The target is a DUF86 domain-containing protein from the Terrabacteria group.

Target sequence: MCAKPSERNWKMRVEDILDCIDKINRYTAGMDFDVFRADGKTIDAVIRNLEIIGEAASHIPEEIQARYPDLGWFEMRGMHNIIIHEYFGVSLAIIWHTITKDLAPLVSGLNNILRDKT

Starting nanobody sequence: QWQLVESGGGLVQAGGSLRLSCTASGFTLSKYVTGWYRQTAGNEREWVAFIIGDDMIDYADSVKGRFTISRDNAKNTVYLQMNSLKPEDTAVYYCATLSKFYPGGRSWGQGTPVTVSS

A model of the two together, with the target as the first chain:
Amino acid sequence: MCAKPSERNWKMRVEDILDCIDKINRYTAGMDFDVFRADGKTIDAVIRNLEIIGEAASHIPEEIQARYPDLGWFEMRGMHNIIIHEYFGVSLAIIWHTITKDLAPLVSGLNNILRDKT
Amino acid sequence: QWQLVESGGGLVQAGGSLRLSCTASGFTLSKYVTGWYRQTAGNEREWVAFIIGDDMIDYADSVKGRFTISRDNAKNTVYLQMNSLKPEDTAVYYCATLSKFYPGGRSWGQGTPVTVSS
Repeated sequence: MCAKPSERNWKMRVEDILDCIDKINRYTAGMDFDVFRADGKTIDAVIRNLEIIGEAASHIPEEIQARYPDLGWFEMRGMHNIIIHEYFGVSLAIIWHTITKDLAPLVSGLNNILRDKT
Repeated sequence: QWQLVESGGGLVQAGGSLRLSCTASGFTLSKYVTGWYRQTAGNEREWVAFIIGDDMIDYADSVKGRFTISRDNAKNTVYLQMNSLKPEDTAVYYCATLSKFYPGGRSWGQGTPVTVSS
């Protein structure tokens, strides 16, 4: 039994999260909300990347998340939930607020996790 | 104890105005998506207006231009100013909060009835 393979596995999940944030930023670069809400292809791509962030965060062990308690793990794990529940008036405004306000603060913390040596 | 208490409902003539209030206790309202929903007999609750953070407000098309949502953070209170009321605005109005990432954990008030007579 070896902890190294599980440590490599969860760092790949951190890289996946960073990848998704980068993709969302590239796909929405230069947009305002009116342009975004009219662009169905970009909306679908953003939704998929938010789902991947939530899935990846859910697969990072709780003891790792506890080592970095100031990072928004709870929020990341829940990101796919926003997209699923449109029938209660969930709107593209909530998605837009998430991608413009909540993702950028995560990037430095996630990069620090990848640079952290044992 | 976390609570939301709505007030300000009543009977009003068509063309009239009402101001609804929703005061939160036990938690800070501005940290959540906060909104107003309404329900007519035999129908699902429908979204009316919401506020996210400091700067994102949106309205259902049926109330746009007539209703205004606002929040007073010092009073931990959200308001719905309803102008130019129509009989079809008759409903029970609910204040609700939700996390952007965990909308299934939505908190509701008990509702305040609004009746608009012709």

All structures and binding effects described here were computed, not measured in a laboratory.

Assuming the binder acquired K to Q at position 100, P to L at 103 and R to F at 106 (numbered sequentially), the complex was predicted to be far less stable. In this CDR3 loop, K100 had formed a salt bridge with target D102, while P103 and R106 lay against target N81 and F88. The variant could not be placed reliably, so the lost charge was only a possible cause.

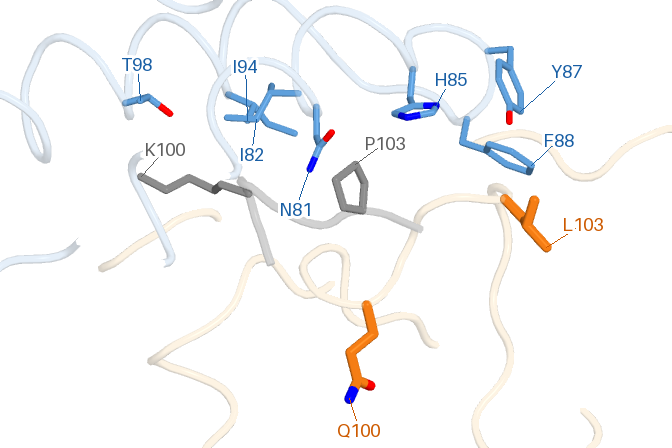
K to Q at 100 and P to L at 103, overlaid on the earlier pose near target N81 and I94, with old side chains gray, new ones orange and target residues blue. In every panel, a dashed line is a polar contact in that particular model; the text follows the consensus of the predictions, so the two can differ.

Where F to L at position 50, G to H at 53 and F to L at 101 were made, predicted affinity fell sharply. Binder F101 had nestled among target E75, G78, M79, I82 and T98. Leucine may have filled that space poorly, but no dependable pose emerged to confirm it.

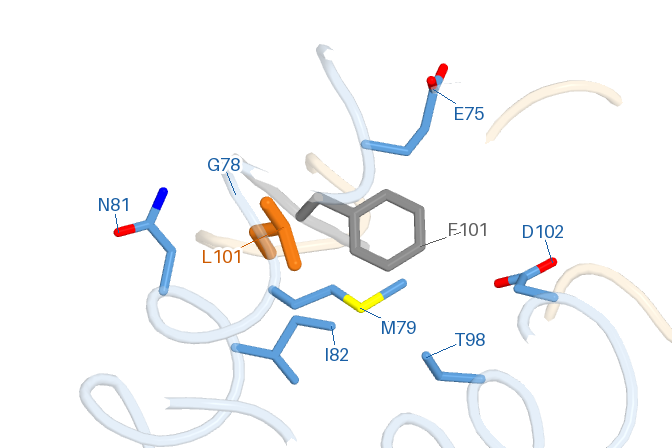
F to L at 101, overlaid on the earlier pose near target G78, M79 and I82.

With P to L at position 103 and R to M at 106, the binder was expected to bind worse. Its placement was uncertain, leaving the fate of the contacts with target N81 and F88 unknown. Removing proline may have loosened CDR3.

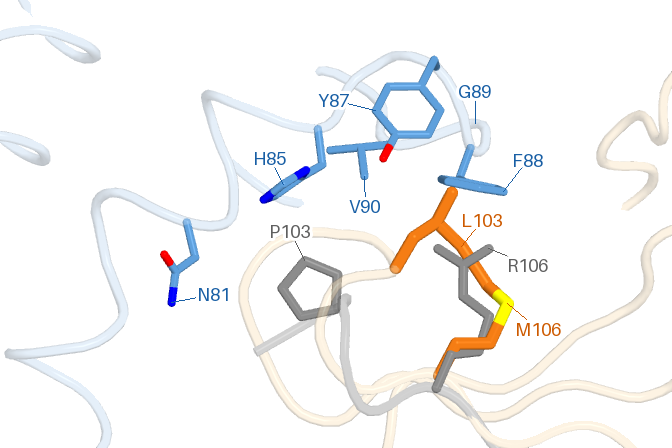
P to L at 103 and R to M at 106, overlaid on the earlier pose near target N81 and F88.

The predicted effect of V to I at position 33, I to F at 52 and M to W at 56 was positive, and this variant became the current lead. Each larger side chain kept its target partners: I94 for position 33; A93, I94 and H97 for 52; and F33, A93, W96 and H97 for 56. Together they probably covered this largely hydrophobic patch more fully. Binder D54 also gained a hydrogen bond to target H97 and a salt bridge with K101, and binder S99 a backbone hydrogen bond to target H85.

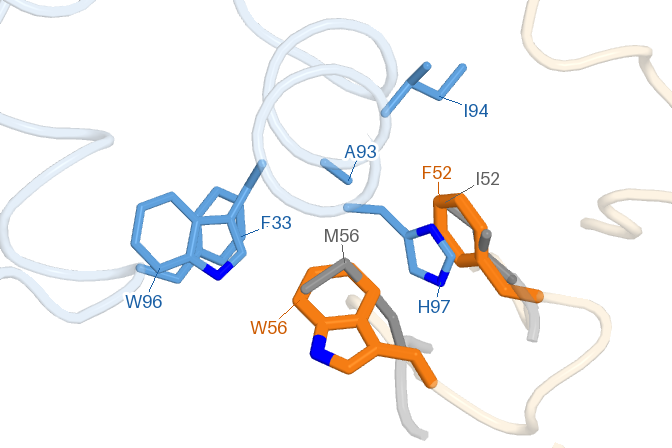
M to W at 56 and I to F at 52, with target F33, A93, I94, W96 and H97.

Once the current lead acquired F to M at position 50 and R to S at 106, the modelled complex was more stable, and both changes were kept. Methionine rested on target V90 as phenylalanine had, while position 106 traded a faint contact with target H85 for one with F88. Binder D54 lost its salt bridge. These contacts did not explain the gain.

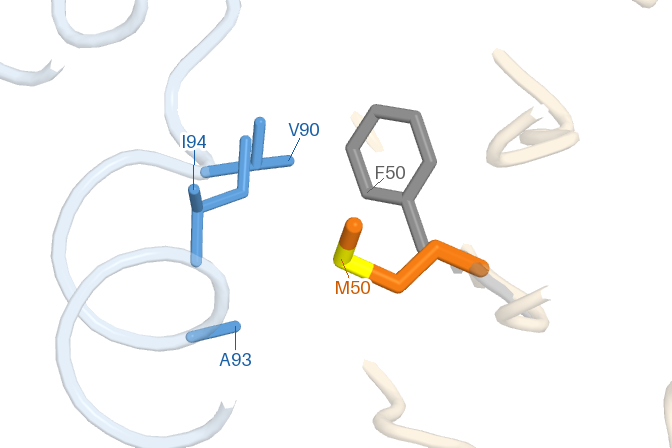
F to M at 50, with target V90, A93 and I94.

Where G to P at position 53, D to A at 58 and Y to F at 59 were made, computed affinity climbed, and the variant became the current lead. Position 58 gave up a salt bridge with target R37, but F59 gained a backbone hydrogen bond to it. Binder Y37 and W47 settled against target Y87, while binder L98 and W108 left target F88. P53 made no lasting contact and may have stiffened CDR2, though no single change could be credited.

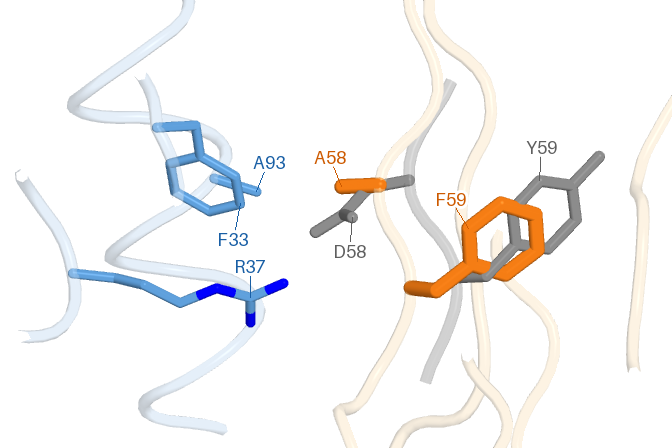
D to A at 58 and Y to F at 59, with target F33, R37 and A93.

Given M to L at position 50 and D to Y at 54, the binder was predicted to bind far worse than the current lead. M50 had reached target V90, A93 and I94, whereas branched leucine met only V90. Y54 merely grazed target H97, losing aspartate's hydrogen bond. Either loss could have mattered.

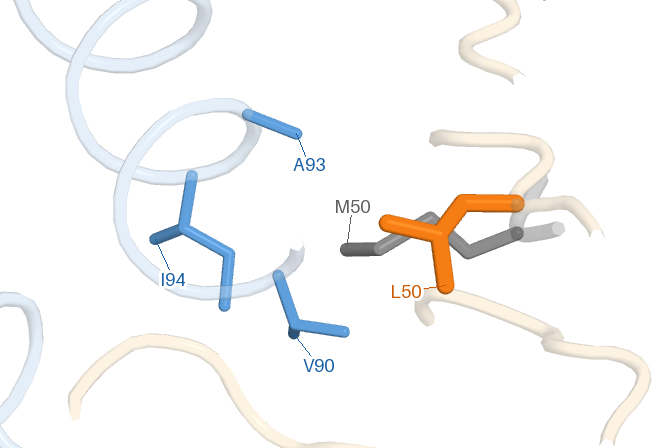
M to L at 50, with target V90, A93 and I94.

The computed effect of W to Q at position 56, K to V at 100 and F to N at 101 was strongly negative. No trustworthy pose resulted. Polar amides were probably poor substitutes for the rings that had covered target W96 and M79, and valine could not pair with target D102.

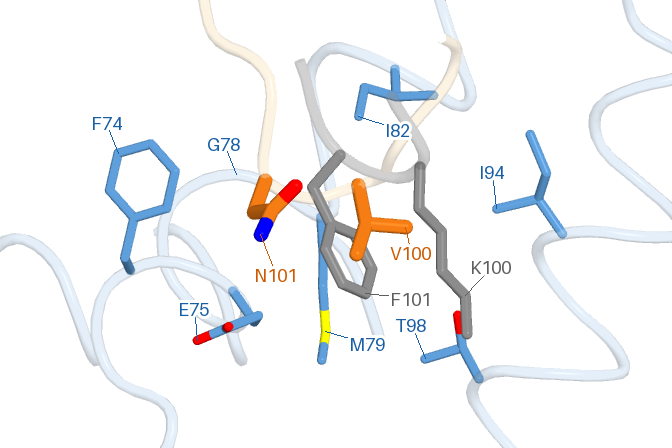
F to N at 101 and K to V at 100, with target M79, I82 and I94.

Assuming the binder took on W to H at position 56, K to Y at 100 and F to H at 101, the complex was expected to be much less stable. The new contacts were uncertain, but aromatic rings alone seemed insufficient. Histidine is smaller and more polar than the residues it replaced, and tyrosine lacks the charge that complemented target D102.

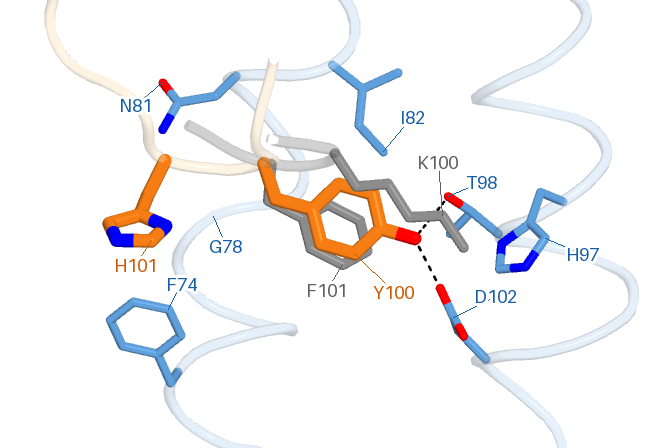
K to Y at 100 and F to H at 101, with target I82, H97 and D102.

Where W to Y at position 56, L to N at 98 and Y to N at 102 were made, modelled affinity dropped steeply. Of tryptophan's target partners, Y56 retained only H97. Binder Y102 had lain against target F74 and G78 and hydrogen-bonded to their backbone, whereas N102 just brushed target N81. Position 98 stayed marginal, so the lost aromatic contacts were the likelier cause.

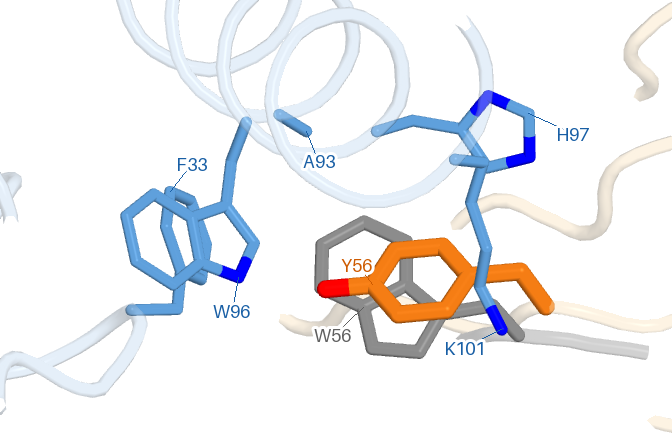
W to Y at 56, with target F33, A93, W96 and H97.

With W to D at position 56, K to S at 100 and Y to I at 102, predicted binding was far worse. D56 found a salt bridge with target K101 but abandoned F33, A93 and W96. Short S100 lost lysine's bonds to target H97 and D102, and I102 lost those to the target backbone. The new charge pair apparently could not compensate.

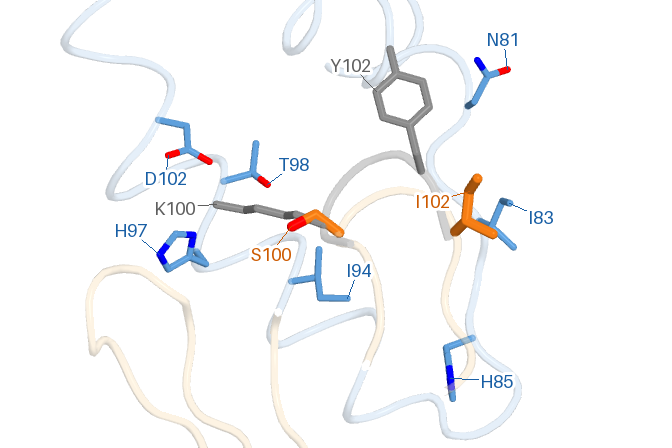
K to S at 100 and Y to I at 102, with target I83, I94, H97 and D102.

The predicted effect of S to T at position 99 and Y to H at 102 was roughly neutral, and the current lead stayed. T99 lost a slight contact with target H85, and neighbouring K100 shed some contacts too. H102 still leaned on target F74 without tyrosine's hydrogen bonds, suggesting that those bonds were dispensable here.

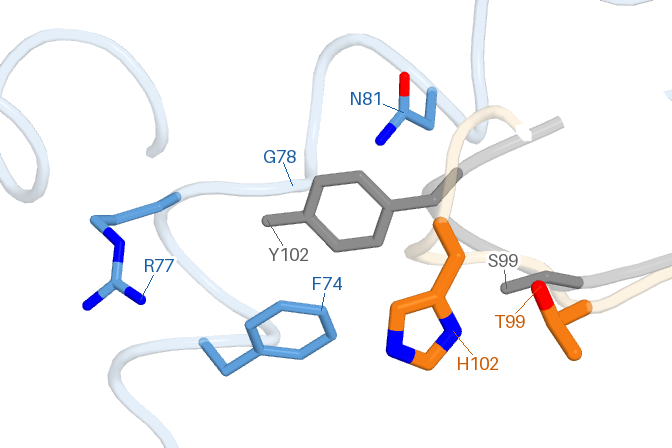
Y to H at 102 and S to T at 99, with target F74 and G78.

Once the binder acquired F to K at position 52, L to T at 98 and Y to I at 102, the computed complex was far less stable. Its geometry was unresolved. Plausibly, lysine suited the surface around target I94 poorly, and isoleucine could not replace the ring against target F74.

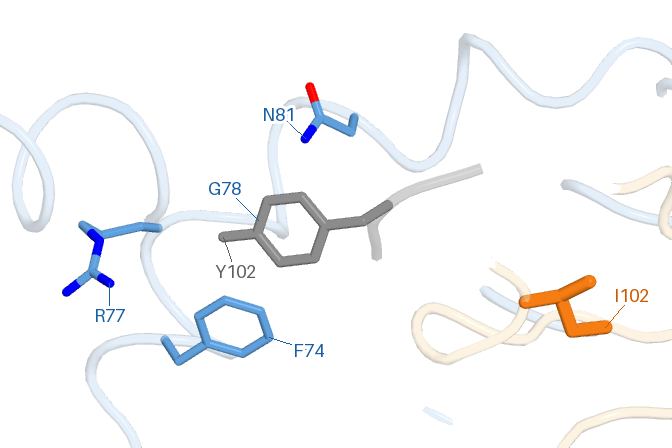
Y to I at 102, overlaid on the earlier pose near target F74 and G78.

Where W to D at position 56 and F to Y at 101 were made, predicted affinity plunged. D56 again exchanged broad hydrophobic contact for a salt bridge with target K101. Binder Y101 kept most of phenylalanine's contacts and added a hydrogen bond to target D102. This pointed toward position 56, without clearing the tyrosine.

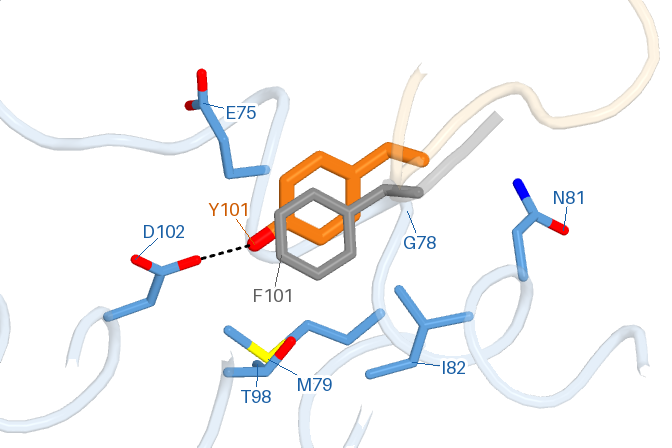
F to Y at 101, with target M79, I82 and D102.

Given F to Y at position 52, K to N at 100 and Y to F at 102, the binder was expected to bind much worse. Both rings kept their target neighbours, although F102 lacked the hydrogen-bonding hydroxyl. N100 only skimmed target I94 and D102. Since the histidine variant had tolerated losing the bonds at 102, removing lysine seemed the larger cost.

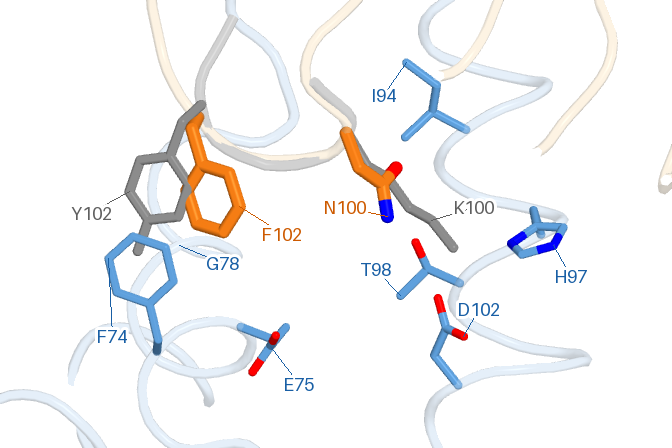
K to N at 100 and Y to F at 102, with target F74, I94 and D102.

The modelled effect of M to R at position 50, F to M at 52 and P to L at 103 was strongly negative, with no reliable placement. Arginine may have brought charge against hydrophobic target V90, A93 and I94. The changes also removed a ring beside target H97 and the proline that had met target I84 and H85.

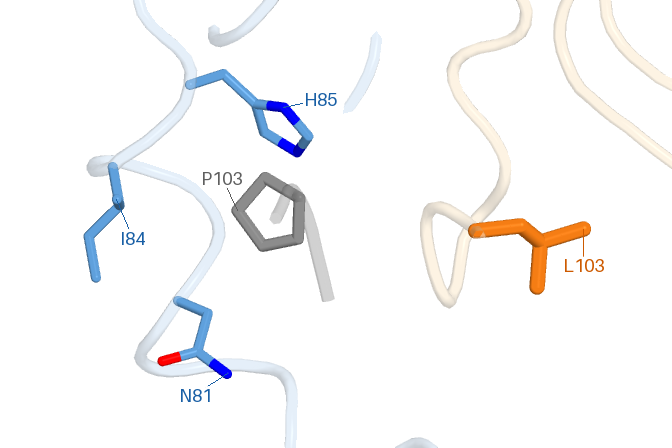
P to L at 103, overlaid on the earlier pose near target N81, I84 and H85.

Assuming the binder acquired W to M at position 56, K to I at 100 and Y to D at 102, the complex was predicted to be far less stable. M56 held target W96 and H97 but not F33 or A93. I100 kept target I94 without lysine's polar bonds, and binder D102 found no steady partner. These losses probably added up.

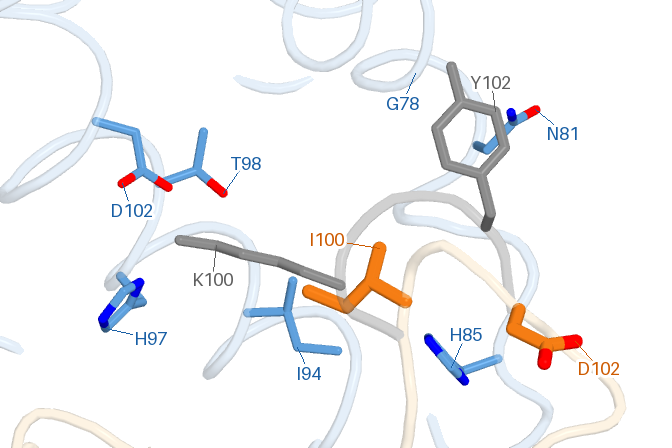
K to I at 100 and Y to D at 102, with target G78, I94, H97 and D102.

The current lead thus finished best overall, with a confidently modelled interface and far better predicted binding than the start. Its changes gave it I33, M50, F52, P53, W56, A58, F59 and S106.

Final sequence: QWQLVESGGGLVQAGGSLRLSCTASGFTLSKYITGWYRQTAGNEREWVAMIFPDDWIAFADSVKGRFTISRDNAKNTVYLQMNSLKPEDTAVYYCATLSKFYPGGSSWGQGTPVTVSS

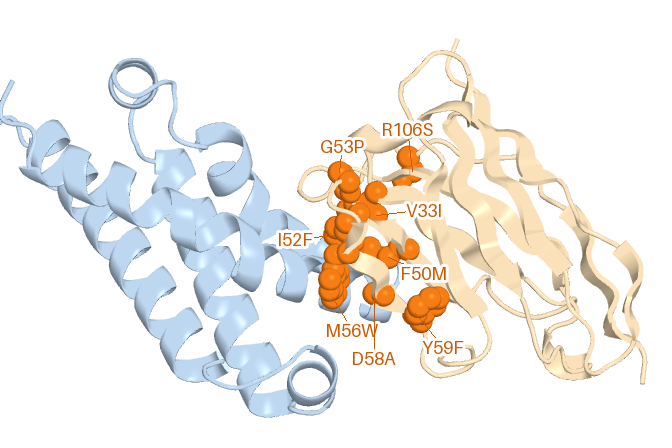
The final complex, with the target pale blue, the binder pale orange and side chains that differ from the start as orange spheres.

The predictions favored broad hydrophobic coverage of the target's helical surface from V90 to H97: isoleucine at binder position 33, flexible methionine at 50, and large aromatics at 52 and 56. Around that patch, binder D54 hydrogen-bonded to target H97, binder Y37 and W47 met target Y87, and binder D61 and K64 paired with target R37 and D34.

In CDR3, they favored a long, positive lysine at 100 to reach target D102, phenylalanine at 101 against target M79 and I82, a tyrosine or histidine ring at 102 against target F74, and proline at 103. Because changes always came in groups, these preferences remained inferences. The patterns to avoid in the predictions were smaller or charged residues on the hydrophobic patch, loss of the charge at 100, replacement of F101 or P103, and non-aromatic residues at 102.